User: What surface does this antibody Fv cover on its target, the antitoxin VbhA domain-containing protein from Sphingobium?

Target sequence: MSMSDPMKFASQASEMSDREIFDSIHAVGSGENDRDFNTAIFDEAQLRGMLSASEVDAIMASDRSAD

Starting Fv: VH: QVQLVQSGAEVKKPGSSVKVSCKASGYTDSYSSIEWVRQAPGQGLEWMGIILFHSGRTDYNQRFKGRVTITADESTSTAYMELSSLRSEDTAVYYCARQPDGGQAVLGLWGQGTLVTVSS VL: DIVMTQTPLSLSVTPGQPASISCRSSQSLLDNDGNTKLHWYLQKPGQSPQLLIYEVSNRFSGVPDRFSGSGSGTDFTLKISRVEAEDVGVYYCMQRVENPKTFGQGTKLEIK

Predicted structure:
Amino acid sequence: MSMSDPMKFASQASEMSDREIFDSIHAVGSGENDRDFNTAIFDEAQLRGMLSASEVDAIMASDRSAD
Amino acid sequence: QVQLVQSGAEVKKPGSSVKVSCKASGYTDSYSSIEWVRQAPGQGLEWMGIILFHSGRTDYNQRFKGRVTITADESTSTAYMELSSLRSEDTAVYYCARQPDGGQAVLGLWGQGTLVTVSS
Amino acid sequence: DIVMTQTPLSLSVTPGQPASISCRSSQSLLDNDGNTKLHWYLQKPGQSPQLLIYEVSNRFSGVPDRFSGSGSGTDFTLKISRVEAEDVGVYYCMQRVENPKTFGQGTKLEIK
């Protein structure tokens, strides 16, 4: 279990540029980032209209299956 | 059959607050969201903000930041938009909208609108 | 904020004739995912807005094929090949590239 703070990641994601968010989405499959960080990235992408709800569902379902 | 049903029209005095509800029915997406758009009489459309049901996270149009609060109750599939410190120029129809189930990130489904009238 | 400018602001069209509405954005609507986030809505009298065209040229479910969209970058067009009485209303373009999401000021289409 990560000791990371989900609210810290949400704040971090909110300050990232659209390009940084887009690049972070594409890095999810690498496994290098905290799961809570990836969740914050997807929430931020959805808030900005970069991903649809169905796209987030698909990514999150795949991530859960990989666990 | 997927619907967004909004609360009824309201008449408010300047300086007060209004809270409009938007109940989503028939939706199955785990990461659903609601966006709010308003339209003053005879005017165009103005985006106000968005909420994610799953996390409660929001983003607001800066023109309203400080006066608008969007909340959601995931258990009832209901979103709320509260606008405080009302002025006469806040008289408008307030719409909730969302993407279609399983669709693109576009506002394809709209509520019926809620008229808020601000007058002395 | 991305400014969306529509022309003309009003149109009066004889039924059966074509109509064309222009929308220009203050910056490119090409998003990081390679898609152009320009959408068109129709608001019929007394109704909520309804989606017509998404991502420049894709007709939304149930939208007749007499509606078409085109354009790229900052310059977009909605065309109606043969206007019908049911097409009356106000047409809006919208960008979803960045928040706040913004709409054009609207183009009112009337039947002559």
């Amino acid at each position: 279990m990560s000791m990371s703070d989900p609210m810290k990641f949400a704040s971090q994601a909110s300050e990232m540029s659209d390009r940084e968010i887009f690049d972070s989405i594409h890095a999810v499959g690498s496994g290098e980032n905290d799961r809570d960080f990836n969740t914050a990235i997807f929430d931020e992408a959805q808030l900005r209209g970069m991903l649809s709800a169905s796209e987030v569902d698909a990514i999150m379902a795949s991530d859960r299956s990989a666990d | 059959q997927v619907q967004l049903v909004q609360s009824g029209a309201e008449v408010k005095k300047p300086g007060s607050s209004v809270k409009v509800s938007c109940k989503a029915s028939g939706y199955t997406d785990s990461y659903s969201s609601i966006e709010w758009v308003r339209q003053a009489p005879g005017q165009g459309l103005e985006w106000m903000g968005i909420i994610l049901f799953h996390s409660g996270r929001t983003d607001y149009n800066q023109r309203f930041k400080g006066r608008v609060t969007i909340t959601a109750d995931e258990s009832t599939s209901t979103a709320y938009m509260e606008l405080s410190s009302l002025r006469s120029e806040d008289t408008a129809v307030y719409y909730c909208a969302r993407q279609p189930d399983g669709g693109q990130a576009v506002l394809g489904l709209w509520g019926q609108g809620t008229l808020v009238t601000v007058s002395s | 904020d991305i400014v969306m400018t529509q022309t003309p602001l009003s149109l009066s069209v004889t039924p059966g004739q074509p109509a064309s509405i222009s929308c220009r954005s203050s910056q490119s609507l090409l998003d990081n995912d390679g898609n152009t986030k320009l959408h068109w809505y129709l608001q019929k009298p007394g109704q909520s807005p309804q989606l017509l065209i998404y991502e420049v040229s894709n007709r939304f479910s149930g939208v007749p094929d007499r509606f078409s969209g085109s354009g790229s970058g900052t310059d977009f067009t909605l065309k109606i090949s043969r206007v019908e009485a049911e097409d009356v209303g106000v047409y809006y373009c919208m960008q979803r590239v960045e928040n706040p999401k913004t709409f054009g000021q609207g183009t009112k289409l009337e039947i002559k």

Model: It covers a mostly helical patch. L47 lies near acidic D43 and E44, a loop from G49 to S52 leads into a helix bearing A53 and D57, and another helix contributes D18 and F22. Binder residues carry a VH or VL label, target residues carry none, and numbering is sequential along each chain. All structures and binding changes here are computed rather than measured.

User: Is binding lost with VH L52I+A105G?

Model: Yes, predicted binding declines. In the starting design, VH L52 rests against D43, Q46 and L47, and VH A105 against S52. Shifting one side chain's branch and removing the other may loosen that fit, but the candidate has no reliable pose to check. The start remains the incumbent, the best design so far.

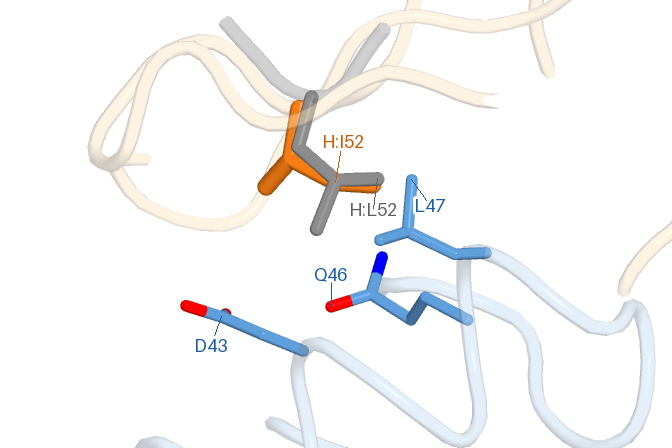
VH L52I near D43, Q46 and L47, with the old side chain gray, the new one orange and target residues blue. In every panel, a dashed line is a polar contact in that particular model; the text follows the consensus of the predictions, so the two can differ.

User: Does VH H54Y+Q99N make this a better binder?

Model: No, a worse one, by prediction. VH H54 only grazes D43, while VH Q99 lies against S52 and A53 and hydrogen-bonds to the A53 backbone. The shorter asparagine might not reach, though this candidate's placement is uncertain and neither substitution is isolated.

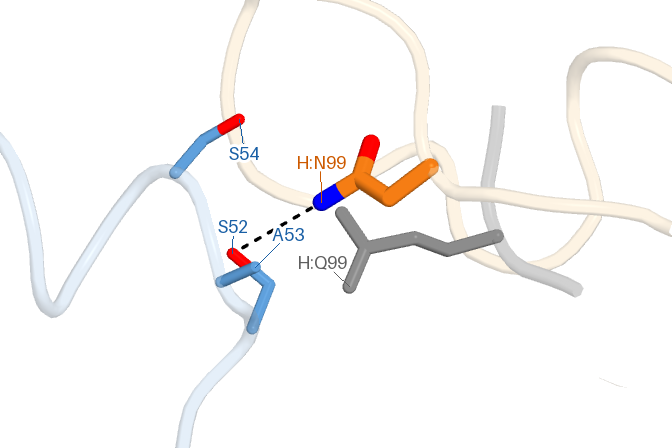
VH Q99N with target residues S52, A53 and S54.

User: Summarise the binding consequence of VH S55T+R57T.

Model: Reduced binding is expected. VH S55 hardly meets D43, but VH R57 contacts A10, D43 and L47, bonds to the A40 backbone and forms a salt bridge with E44. Threonine has neither that reach nor that charge, a plausible explanation that lacks a dependable pose to support it.

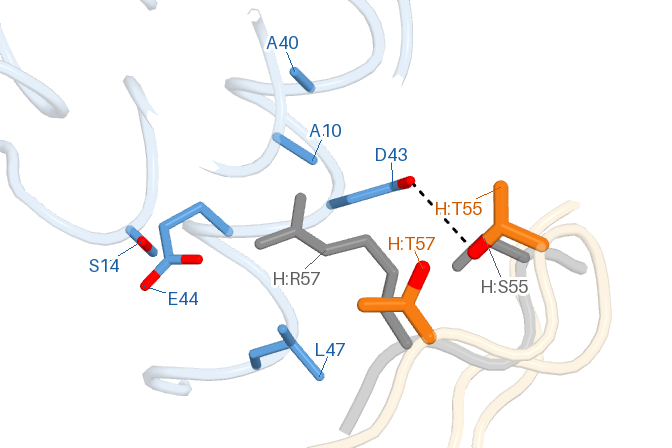
VH S55T+R57T with target residues including A10, D43, E44 and L47.

User: Rate VH D29S + VL D31R as positive, negative or null for affinity.

Model: Positive, the model suggests. VH position 29 trades contact with A53 for a hydrogen bond to D57. VL position 31, previously without a stable partner, now bonds to the R48 backbone and leans on M50, although VH R57 loses its A40 bond. Removing negative charges probably suits this acidic target. Both substitutions enter the incumbent, sharing the credit.

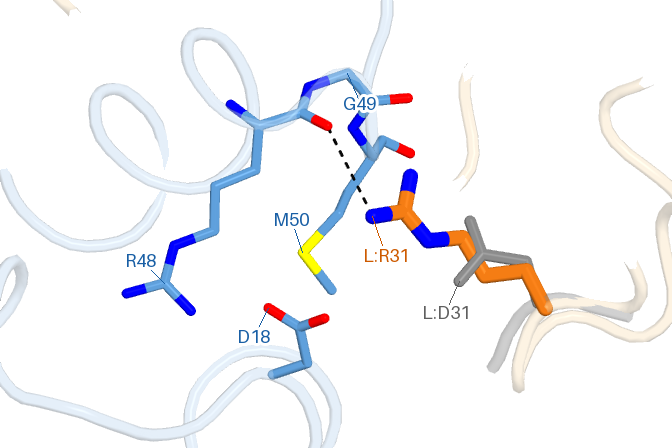
VL D31R with target residues D18, R48, G49 and M50.

User: Is binding lost with VH Y31F + VL N32S?

Model: Yes, modelled binding falls. VH Y31 lies against A53, V56, D57 and M60, with a backbone hydrogen bond to Q46. Phenylalanine keeps all but M60. VL S32 only skims F22, where asparagine sits snugly, and VH Q99 loses its packing against A53. Either substitution could be responsible.

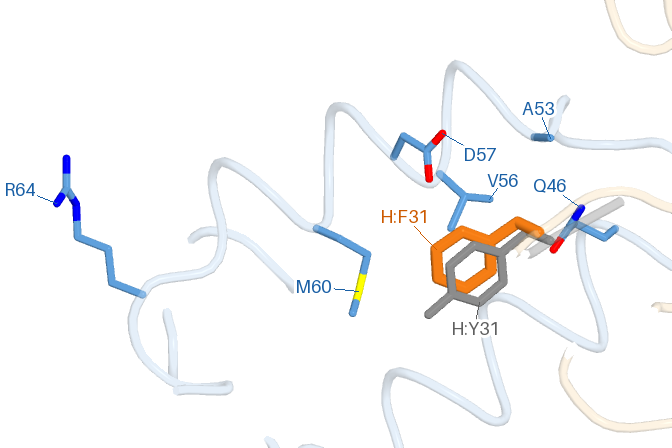
VH Y31F with target residues including Q46, V56, D57 and M60.

User: Does VH S29R + VL R96T improve the binder?

Model: No, predicted binding is about the same. VH R29 replaces the hydrogen bond to D57 with a salt bridge and meets S54, while VL position 96 stays peripheral, near R48. VH Q99 loses its A53 packing and VH G103 its backbone bond to S54, perhaps cancelling the gain. The incumbent stays.

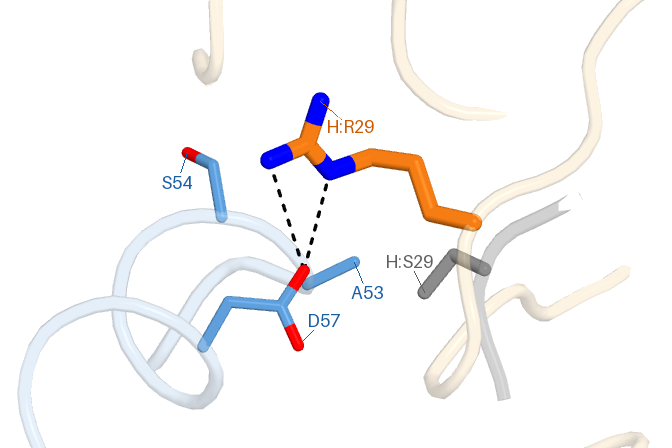
VH S29R with target residues A53, S54 and D57.

User: Summarise what VH I50R + VL N32I does to binding.

Model: Greatly reduced binding is predicted. In the incumbent, VH I50 sits against L47 and VL N32 against F22. Putting a long, charged arginine against leucine may be costly, but the candidate cannot be placed with confidence, and the two effects cannot be separated.

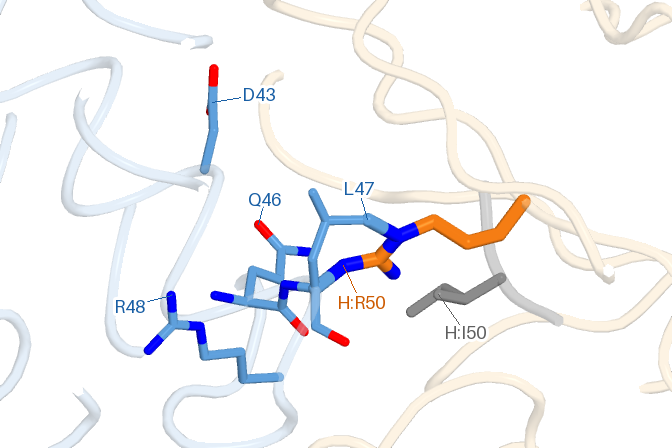
VH I50R with target residues D43, Q46, L47 and R48.

User: How does VH Y31L+A105F rate for affinity?

Model: Strongly negative, as computed. It replaces both the tyrosine lying along the helix from A53 to M60 and the small alanine beside S52. Phenylalanine may crowd the target's loop, although no trustworthy pose shows this.

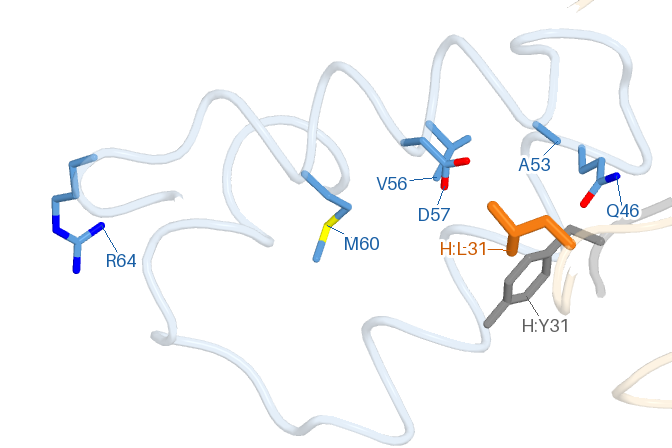
VH Y31L, from the paired substitution, with target residues including A53, V56, D57 and M60.

User: Is binding lost with VH Y31L alone?

Model: Yes, predicted binding declines, though less steeply. Leucine keeps the Q46 backbone bond and contacts with V56 and D57 but gives up A53 and M60. VH S29 loses its D57 bond, while VH A105 gains contact with G49. The milder drop suggests that VH A105F adds harm in the previous candidate.

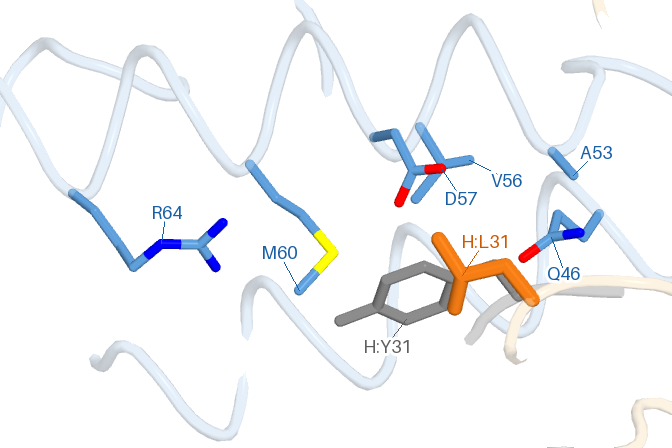
VH Y31L alone, with target residues including Q46, A53, V56 and D57.

User: Does VH Y31E make a better binder?

Model: No, a worse one in the model. Glutamate retains the Q46 bond and A53 contact, but loses V56 and M60 and brings negative charge near D57, where repulsion is likely. VH Q99 also loses its A53 packing. New contacts from VH A105 to L51 and VL N32 to R19 apparently cannot compensate.

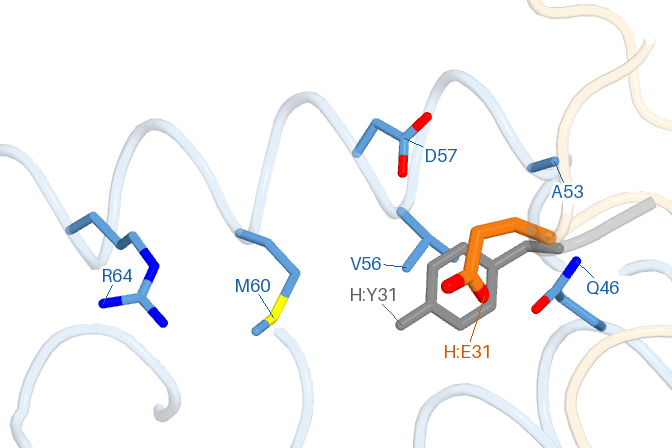
VH Y31E with target residues including Q46, A53 and D57.

User: Summarise the binding consequence of VL N32V.

Model: Enhanced binding is predicted. Asparagine rests only against F22, whereas valine also fits against D18 and R19. Its compact, nonpolar side chain probably suits the aromatic ring and the carbon portions of those charged neighbours. The gain belongs to this substitution alone, and it joins the incumbent.

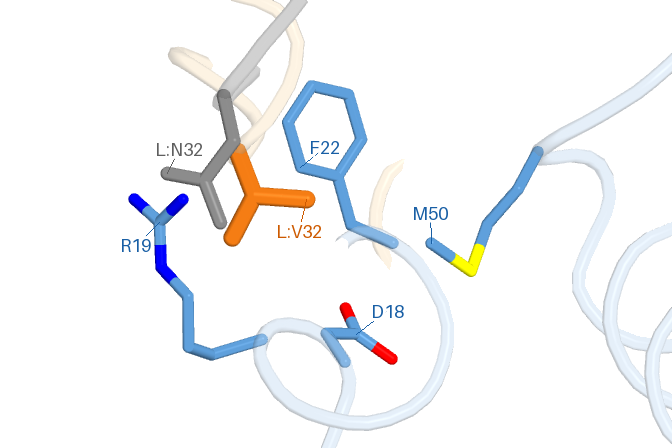
VL N32V with target residues D18, R19, F22 and M50.

User: Rate VH S29F+H54Y as positive, negative or null.

Model: Strongly negative for predicted affinity. In the current incumbent, VH S29 hydrogen-bonds to D57 and VH H54 to D43. Phenylalanine finds no lasting partner, and tyrosine merely brushes T39 and D43. Losing both bonds probably outweighs a new contact between VH R57 and M7.

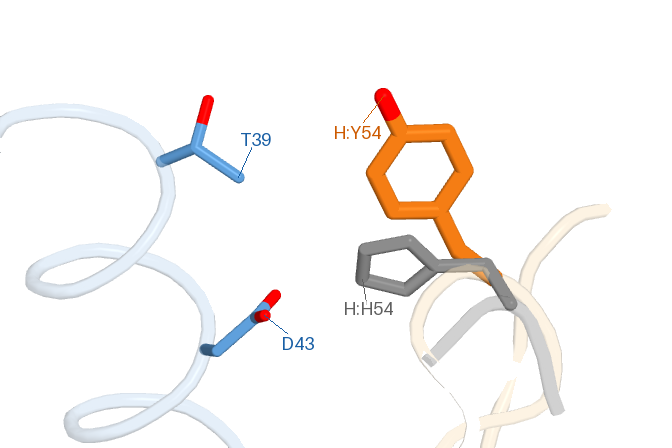
VH H54Y with target residues T39 and D43.

User: Is binding lost with VH Y31N + VL K101H?

Model: No, a gain is predicted. VH N31 gives up V56 and M60, keeps A53 and the Q46 backbone bond, and adds a hydrogen bond to D57. VL H101 loses lysine's bond to the R48 backbone. The backbone bond to S54 passes from VH G103 to VH G102, and VH S55 loses a bond to D43. A neutral donor beside D57 may explain the gain, but neither substitution is isolated. The incumbent takes both.

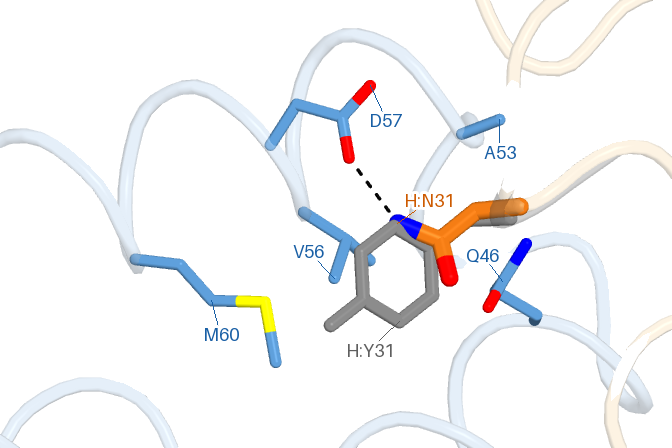
VH Y31N with target residues Q46, A53, V56, D57 and M60.

User: Does VH G102K+G103N make this binder better?

Model: No, it is essentially no different in the prediction. The backbones of VH G102 and VH G103 bond to S54 and S52, respectively. Afterwards, VH K102 scarcely reaches S54, and VH N103 bonds to S54 instead of S52 and meets E55. VH Q99 loses its A53 packing. Contacts seem rearranged without net benefit, so the glycines stay.

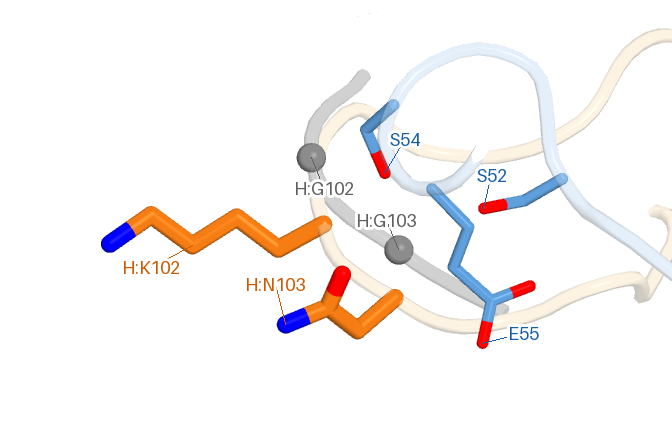
VH G102K+G103N with target residues S52, S54 and E55.

User: Summarise the effect of VL D33G+R96L on binding.

Model: Much weaker binding is expected. Glycine gives up most of the contact VL D33 makes with F22, while VL position 96 remains marginal, near G49. VL R31 loses M50, VH A105 loses L51, and the S54 bond returns to VH G103. Looser packing may contribute, but the contacts do not fully explain so large a drop.

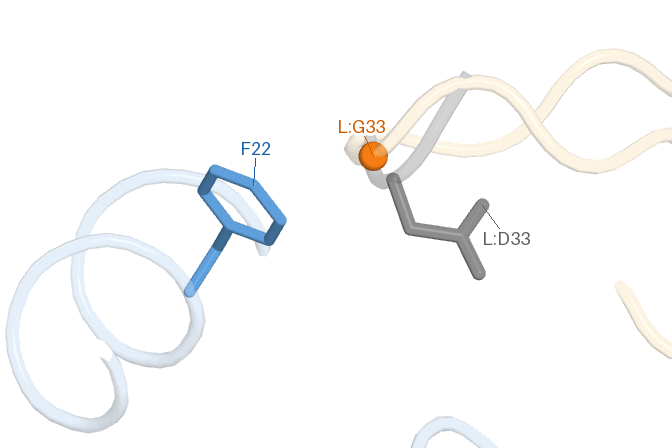
VL D33G with target residue F22.

User: Which design ranks best overall?

Model: The one carrying VH D29S+Y31N and VL D31R+N32V+K101H. Its predicted binding is far better than the start's, and its interface is modelled with moderate confidence.

Its sequence: VH: QVQLVQSGAEVKKPGSSVKVSCKASGYTSSNSSIEWVRQAPGQGLEWMGIILFHSGRTDYNQRFKGRVTITADESTSTAYMELSSLRSEDTAVYYCARQPDGGQAVLGLWGQGTLVTVSS VL: DIVMTQTPLSLSVTPGQPASISCRSSQSLLRVDGNTKLHWYLQKPGQSPQLLIYEVSNRFSGVPDRFSGSGSGTDFTLKISRVEAEDVGVYYCMQRVENPHTFGQGTKLEIK

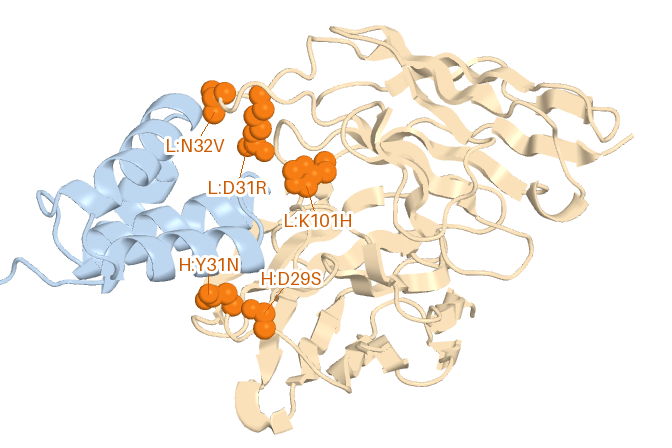
The whole final complex, with the target pale blue, the binder pale orange and side chains that differ from the start as orange spheres.

User: What does this target want from a binder?

Model: The predictions favor hydrogen-bond donors and positive charge facing its acidic residues: VH S29 and VH N31 at D57, VH H54 at D43, VH R57 at E44 and VL R31 at D18. They favor aliphatic side chains on its nonpolar spots, with VH I50 and VH L52 on L47 and, best supported, VL V32 on F22, which VL D33 also contacts. Around the target's loop, the favored design keeps VH A105 small and bonds to the target backbone through VH Q99 and VL N99.

The predictions disfavor glutamate or leucine at VH position 31. On the less certain evidence of paired substitutions, they also argue against charge at VH 50, large aromatics at VH 29, 54 or 105, and shorter side chains at VH 57, VH 99 or VL 33.